The starting design is a 72-residue minibinder of three helices, which lies against an acyl carrier protein from Bacteroidota.

The target sequence: MGKEEIIEKINDFLIDEFEVEAEDIQPEANLKDTLELDSLDFVDLVVAIEANFGVKLVGEDFVGITTLQDFYDLIENKIS

The starting binder: HHRRSRAERLARLRRRLRPIVRREYIAAGLEPPPPDSLSFSEAAIAIVRNYLKDAMSEAMLEEVLNLLRQPP

Folding the sequences together gives this model.
Amino acid sequence: MGKEEIIEKINDFLIDEFEVEAEDIQPEANLKDTLELDSLDFVDLVVAIEANFGVKLVGEDFVGITTLQDFYDLIENKIS
Amino acid sequence: HHRRSRAERLARLRRRLRPIVRREYIAAGLEPPPPDSLSFSEAAIAIVRNYLKDAMSEAMLEEVLNLLRQPP
């Protein structure tokens, strides 16, 4: 799965499942602000990532993750 | 501008967790809950706890589990 395909899948489920406005999806955008993550949304994100990519995120994975680009890079690294 | 309420997000989370709970019931040789049930038994809660144990702090996990214990 290529990097462009990973980004497209993530953006699609952010729009469809997390109700993120497409205009707010920018690589430099803050992840927390864009998704408005609380405890429930964080669990949803973990479950959605496994469903879409087959990888199980743990708390350590989110250390240093600030932007949407950081998140795409995290997922790409997990798949590779 | 309308955003999903906490109750709606909790309901969505229950629906997303149900395939995971079902998978573990089947793996254990147990009859899984009905596919449309939104309630979580203590057995289902234990499955969710194990699924999330490394994903978040113990405090955050207990908060989520307590919300799932509430009636839908």

Every structure and outcome described here comes from computation, and none has been checked in the laboratory.

The target offers a hydrophobic patch of Leu40, Phe42, Val43, Val46 and Val47, bordered by acidic residues. The binder covers it with Leu10, Leu13 and Ile20 from its first helix, Leu52 and Ala55 from its second, Met56 from the following loop, and Met60, Val64 and Leu67 from its third. Arginines toward the binder's N terminus pair with the acidic border, while its Tyr51 reaches the target's Glu50 and Lys56. Each mutant is made from, and compared with, the best binder so far, called the template.

What happens on changing serine 5 to proline and serine 37 to tyrosine, two loop positions with no steady hold on the target? The pair is predicted to be tolerated, and the template stays. Neither new residue engages the target, which probably explains the indifference, although the binder's Leu67 slips off target Leu40.

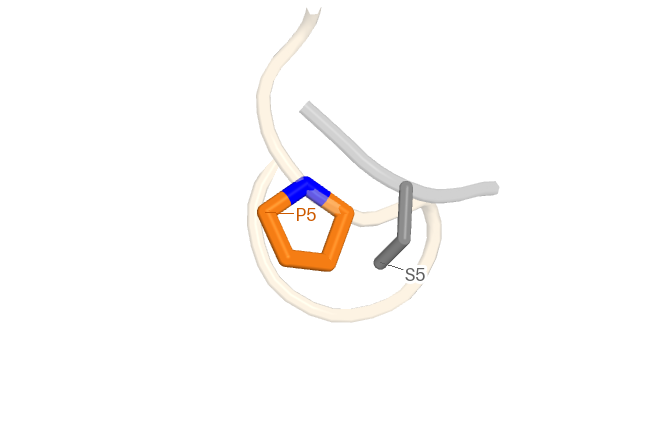
Serine 5 to proline, with no target residue near enough to draw; close-ups show the old side chain in gray, the new in orange and target residues in blue. Dashes in these pictures mark polar contacts in a single prediction; the description keeps to bonds found in a majority of the models.

Leucine 17 in the first helix grazes the target's Val47, and leucine 67 in the third rests on its Leu40. What of leucine 17 to methionine with leucine 67 to arginine? This mutant is computed to be unfavorable. Met17 only brushes target Val43 and Val47, and Arg67 keeps little contact with Leu40. A charged group is plausibly poor cover for a leucine, but the two effects cannot be separated.

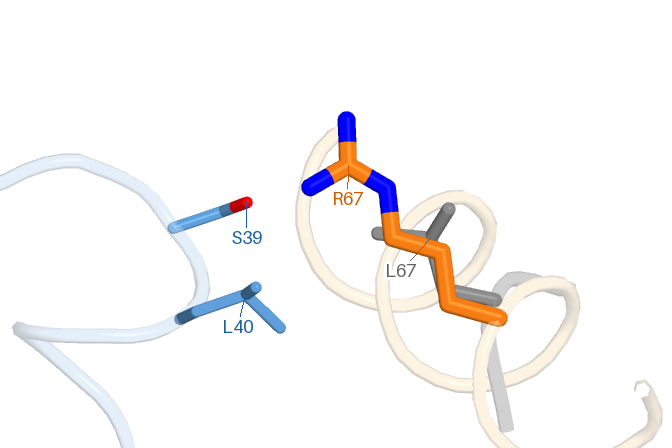
Leucine 67 to arginine, beside target Ser39 and Leu40.

The binder's Leu13 lies against target Val43 and Asp44, and its Met60 against Ser39 and Phe42. How does leucine 13 to lysine fare with methionine 60 to tyrosine? The combination is predicted to be damaging. Lys13 forms salt bridges with target Asp41 and Asp44, and Tyr60 hydrogen-bonds to the target backbone, but Tyr60 misses Phe42 and the binder's Leu10 leaves Leu40. The new polar bonds may not repay the lost hydrophobic contact and the cost of partly burying a charge.

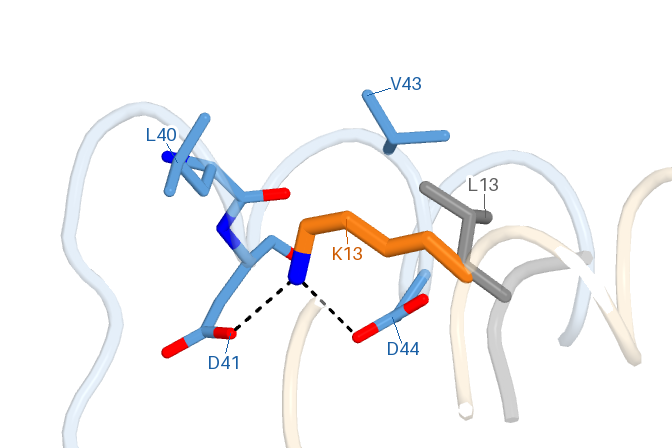
Leucine 13 to lysine, among target Leu40, Asp41, Val43 and Asp44.

Aspartate 54, in the second helix, touches the target's Val58 and shares a backbone hydrogen bond with its Gly59. Does aspartate 54 to glutamate make a difference? It is computed to be neutral and is not kept. Both interactions persist, presumably because the charge is conserved and a bond between backbones depends little on side-chain length.

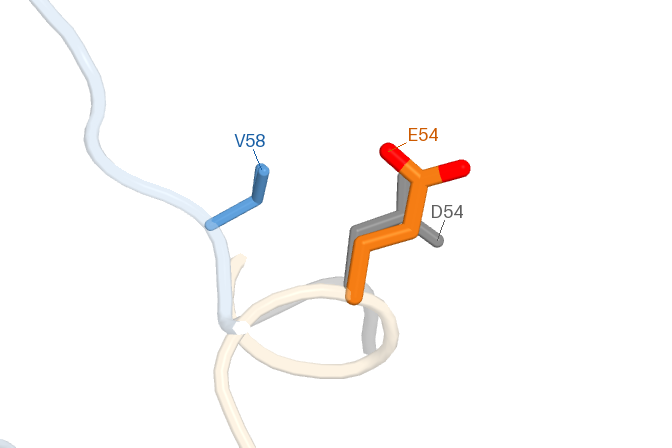
Aspartate 54 to glutamate, next to target Val58.

Arginine 12 in the first helix pairs with target Asp41 and Asp44 and bonds to the backbone of Glu17, while leucine 52 sits on target Val43. What follows from arginine 12 to alanine plus leucine 52 to aspartate? The result is predicted to be damaging. Neither replacement holds a steady contact. Alanine cannot form salt bridges, and aspartate is a poor partner for a valine on an acidic protein, so either mutation could be responsible.

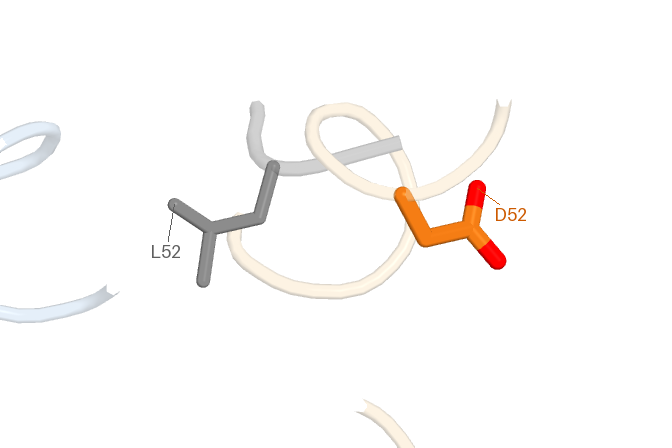
Leucine 52 to aspartate, with the old binder laid onto the new pose and no target residue close enough to draw.

What if leucine 10 to tryptophan, at a position resting on target Leu40, accompanies arginine 12 to leucine, at the position pairing with target Asp41 and Asp44? The mutant is computed to be unfavorable. Trp10 still meets Leu40, but Leu12 has no lasting partner, and the binder's Glu63 loses its hydrogen bond to target Ser39. Lost charge pairing is one likely cost, and the bulk of tryptophan may be another.

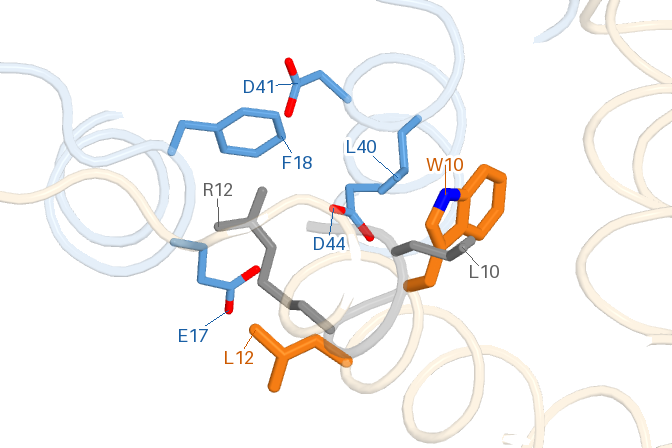
Arginine 12 to leucine and leucine 10 to tryptophan, with target Glu17, Phe18, Leu40, Asp41 and Asp44.

Arginine 16 forms salt bridges with target Glu17 and Asp44 and leans on Val47; glutamate 63, in the third helix, hydrogen-bonds to target Ser39. How does the binder take arginine 16 to leucine with glutamate 63 to arginine? This is predicted to be severely damaging. The binder can no longer be placed reliably on the target, so there are no new contacts to interpret, and the blame cannot be assigned to either mutation alone.

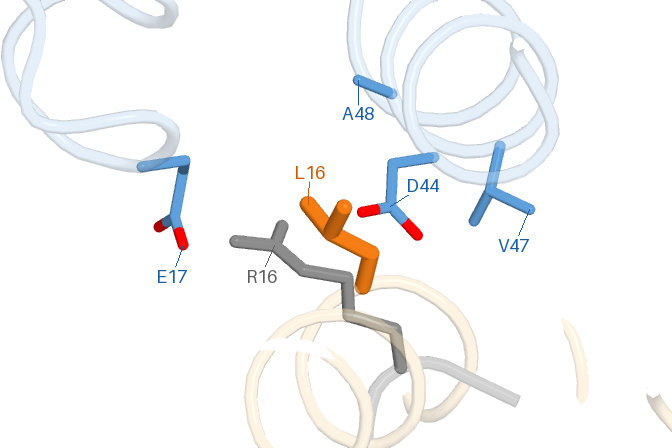
Arginine 16 to leucine, with target Glu17, Asp44, Val47 and Ala48.

In the second helix, Tyr51 touches and hydrogen-bonds to target Glu50 and Lys56, and Leu52 covers target Val43. What comes of tyrosine 51 to lysine with leucine 52 to lysine? Together they are computed to be unfavorable. Lys51 finds a salt bridge with Glu50, but Lys52 merely skims target Gly59, and the binder's Asp54 and Ala55 come away from Val58 and Val46. The helix seems to settle differently, with charge attraction failing to replace the original fit.

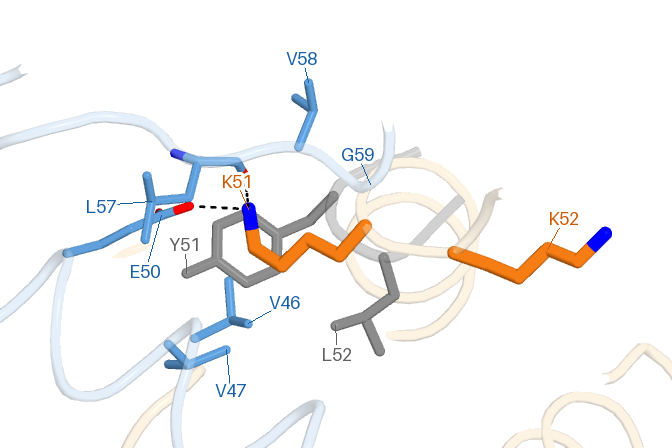
Tyrosine 51 and leucine 52 to lysines, near target Val46, Val47, Glu50 and Gly59, with the old binder laid onto the new pose.

And leucine 10 to tryptophan by itself, at the contact with target Leu40? It is predicted to be damaging. Trp10 makes only glancing contact with Leu40, and the binder's Leu13 parts from target Asp44. Tryptophan thus carries a cost even with Arg12 present, perhaps because its rigid rings fit this space less well than leucine does.

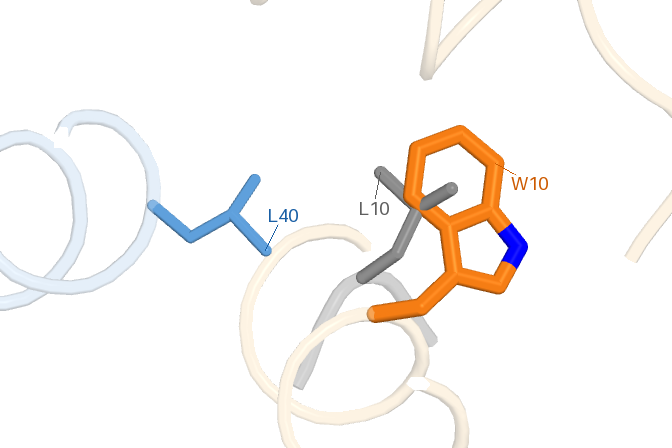
Leucine 10 to tryptophan, beside target Leu40.

Methionine 56, in the loop after the second helix, nestles against target Phe42 and Val43. What does methionine 56 to leucine do? The swap is predicted to be tolerated, leaving the template as it is. Leu56 reaches the same partners, suggesting that a hydrophobic side chain of about this size is enough.

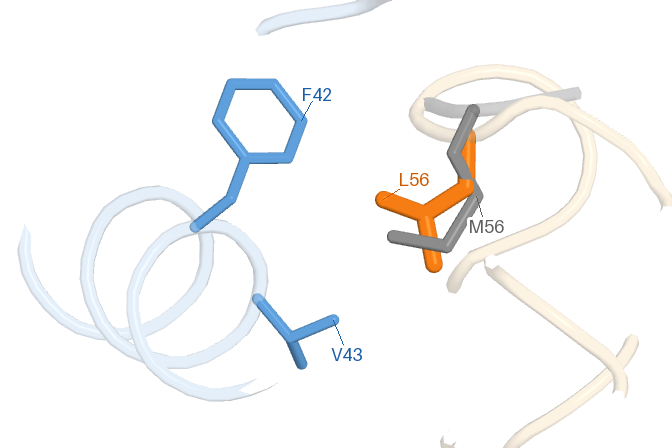
Methionine 56 to leucine, against target Phe42 and Val43.

Arginine 4, in the N-terminal loop, lies along target Glu19 and forms a salt bridge with it. How about arginine 4 to tryptophan? This is computed to be neutral and is not carried forward. Trp4 still lies against Glu19 and now hydrogen-bonds to it, while the binder's Arg3 moves its salt bridge from target Glu36 to Glu21. The loop appears flexible enough to find comparable arrangements.

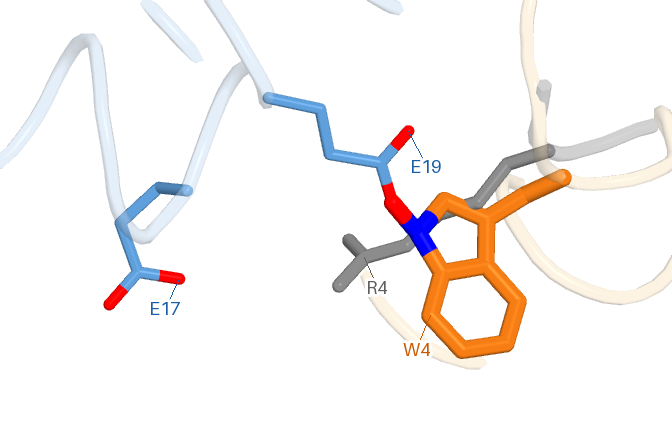
Arginine 4 to tryptophan, near target Glu17 and Glu19.

Leucine 13 touches both the nonpolar Val43 and the charged Asp44 of the target. What should we expect from leucine 13 to threonine? The mutation is predicted to be advantageous, and this mutant becomes the template. Thr13 contacts target Leu40 and Val43 and hydrogen-bonds to Asp44, and the binder's Leu17 settles onto Val43. Threonine probably suits this boundary because it offers a methyl group to the hydrophobic side and a hydroxyl to the acid.

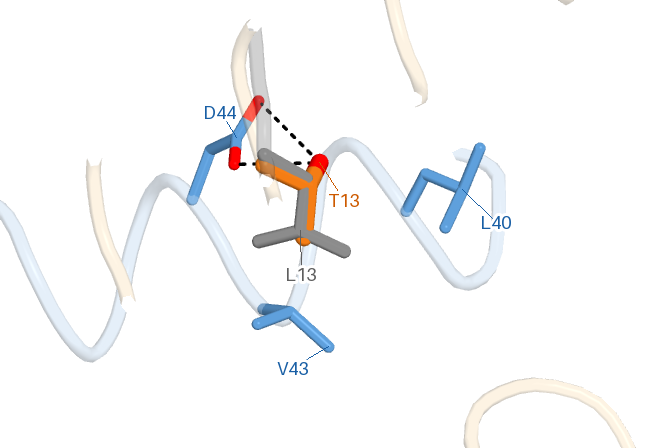
Leucine 13 to threonine, with target Leu40, Val43 and Asp44.

With Thr13 in place, what is the effect of leucine 52 to arginine, where the leucine rests on target Val43? It is computed to be strongly unfavorable. No dependable arrangement of the complex emerges, so contacts cannot explain the loss. Taken with the aspartate and lysine mutants, this single mutation suggests that position 52 accepts charge of either sign poorly.

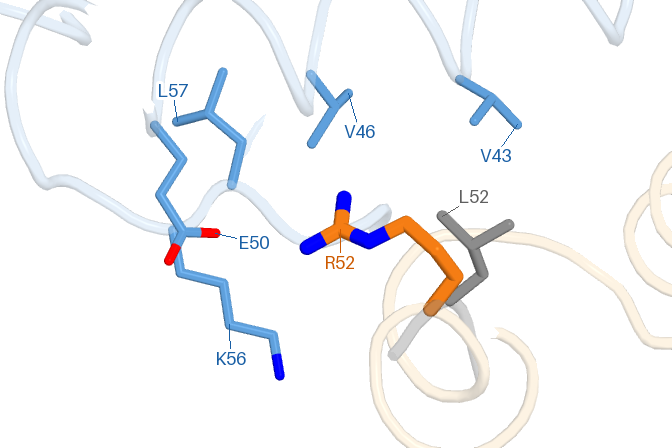
Leucine 52 to arginine, with target Val43, Val46, Glu50, Lys56 and Leu57.

In this template, Tyr51 spreads over target Val46, Val47, Glu50 and Lys56, hydrogen-bonding to Glu50 and Lys56. What happens with tyrosine 51 to methionine? The change is predicted to be damaging. Met51 only grazes Val47 and Lys56, and the salt bridge from the binder's Arg23 to Glu50 disappears too. Hydrophobicity alone seems insufficient where tyrosine supplies both a broad ring and a hydroxyl.

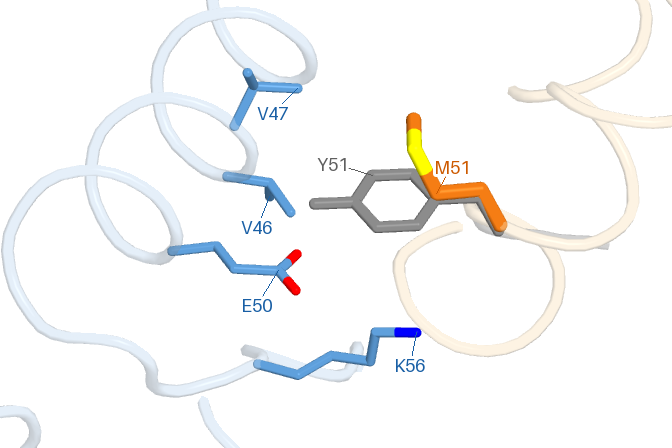
Tyrosine 51 to methionine, with target Val46, Val47, Glu50 and Lys56.

Arginine 4 pairs with target Glu19, and alanine 55, at the end of the second helix, lightly touches target Phe42, Val46 and Leu57 through Gly59. Where do arginine 4 to asparagine and alanine 55 to methionine lead? The pair is computed to be unfavorable. Met55 gains firmer contact with Phe42 and Val46, but the binder's Met60 loses Phe42, and Asn4 lets go of the target. Met55 may simply displace a neighbor, or the loss at Glu19 may dominate.

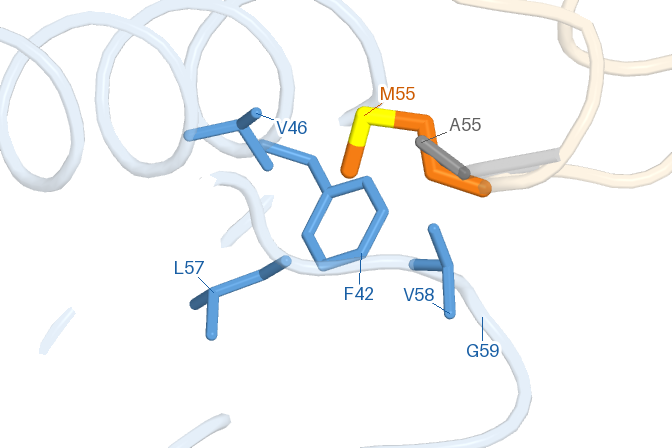
Alanine 55 to methionine, with target Phe42, Val46, Leu57, Val58 and Gly59.

On the first helix, Arg6 forms a salt bridge with target Asp38, while Arg16 pairs with target Glu17 and touches Asp44. What about arginine 6 to phenylalanine together with arginine 16 to alanine? This mutant is computed to be favorable and takes over as the template. Phe6 lies on target Leu40, Ala16 just brushes Val47, and the binder's His1 and His2 gain hydrogen bonds to target Glu36 and Asp41. Extra cover for Leu40 may outweigh the lost salt bridges, though neither mutation is tested alone. Arg16 is evidently dispensable here, so the earlier severe loss may owe more to Leu16 or Arg63 than to its absence.

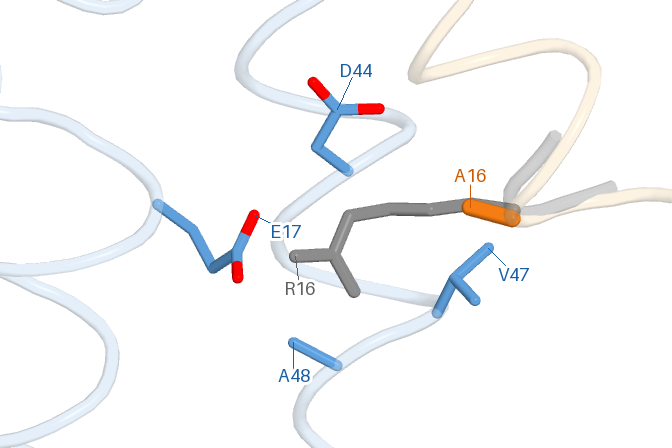
Arginine 16 to alanine, with target Glu17, Asp44, Val47 and Ala48.

Histidine 1 now touches target Glu19 and makes a backbone hydrogen bond with Glu36. Does histidine 1 to tyrosine matter? It is predicted to be damaging. Tyr1 has only a faint contact with target Glu21, the binder's His2 leaves Asp41, and its Arg4 loses a bond to the backbone of Asp16. The larger ring may unsettle the whole N-terminal loop.

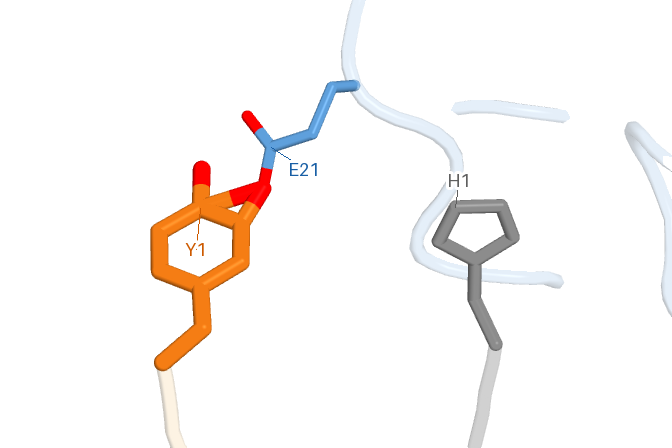
Histidine 1 to tyrosine, near target Glu21, with the old binder laid onto the new pose.

How does leucine 52 to phenylalanine play out, at the contact with target Val43? It is predicted to be tolerated, and the template keeps leucine. Phe52 spans target Val43 and Val46, while the binder's Met56 gains contact with Val43 and its Thr13 loses it. The position apparently has room for a larger nonpolar side chain, without net benefit.

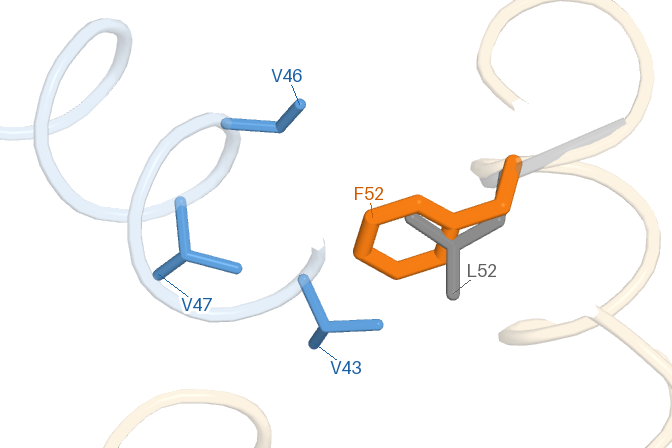
Leucine 52 to phenylalanine, against target Val43, Val46 and Val47.

Isoleucine 26, far along the first helix, has no persistent target contact. What does isoleucine 26 to arginine bring? It is computed to be neutral and is not adopted. Arg26 finds no partner either, suggesting that added positive charge does little away from the interface, even with an acidic target.

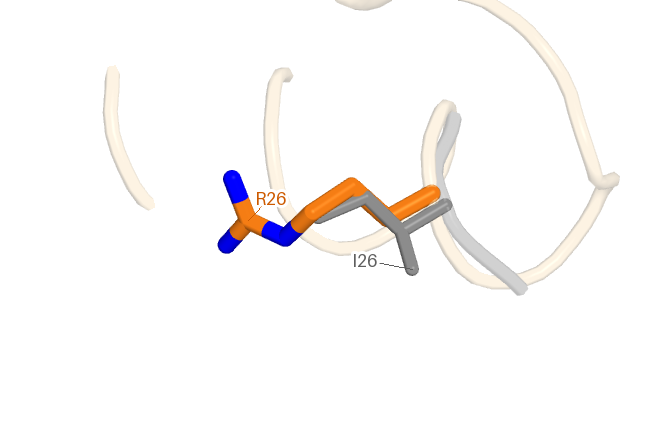
Isoleucine 26 to arginine, with no target residue near enough to draw.

The best design overall therefore carries arginine 6 to phenylalanine, leucine 13 to threonine and arginine 16 to alanine, a set predicted to be highly advantageous relative to the start.

Its sequence: HHRRSFAERLARTRRALRPIVRREYIAAGLEPPPPDSLSFSEAAIAIVRNYLKDAMSEAMLEEVLNLLRQPP

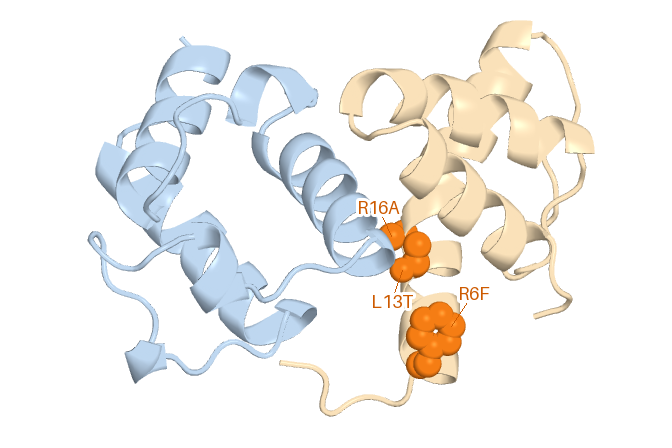
The whole final complex, with the target in pale blue, the binder in pale orange and the side chains that differ from the start as orange spheres.

What, then, does this target want from a binder? The predictions favor well-fitted nonpolar cover for its hydrophobic patch: binder Phe6, Leu10 and Leu67 around target Leu40, binder Leu17, Leu52 and Val64 on Val43, binder Met56 and Met60 on Phe42, and binder Ile20 on Val47. Leucine also serves at position 56, as does phenylalanine at 52. Where the patch meets acidic residues, they favor side chains that combine nonpolar contact with a hydrogen bond, namely Thr13 at target Asp44 and Tyr51 at target Glu50. Around the rim, the binder's Arg4, Arg9, Arg12 and Arg23 supply salt bridges, and its His1, His2 and Glu63 add hydrogen bonds, although the arginines at 6 and 16 can be given up together.

The predictions weigh against charge at binder position 52, tryptophan at 10, methionine at 51 and tyrosine at 1. With less certainty, since these come only in pairs, they also discourage removing Arg12 or placing positive charge at 13, 63 or 67. Acidic as this target is, the modelled complexes do best with positive charge at the rim and a snug nonpolar center.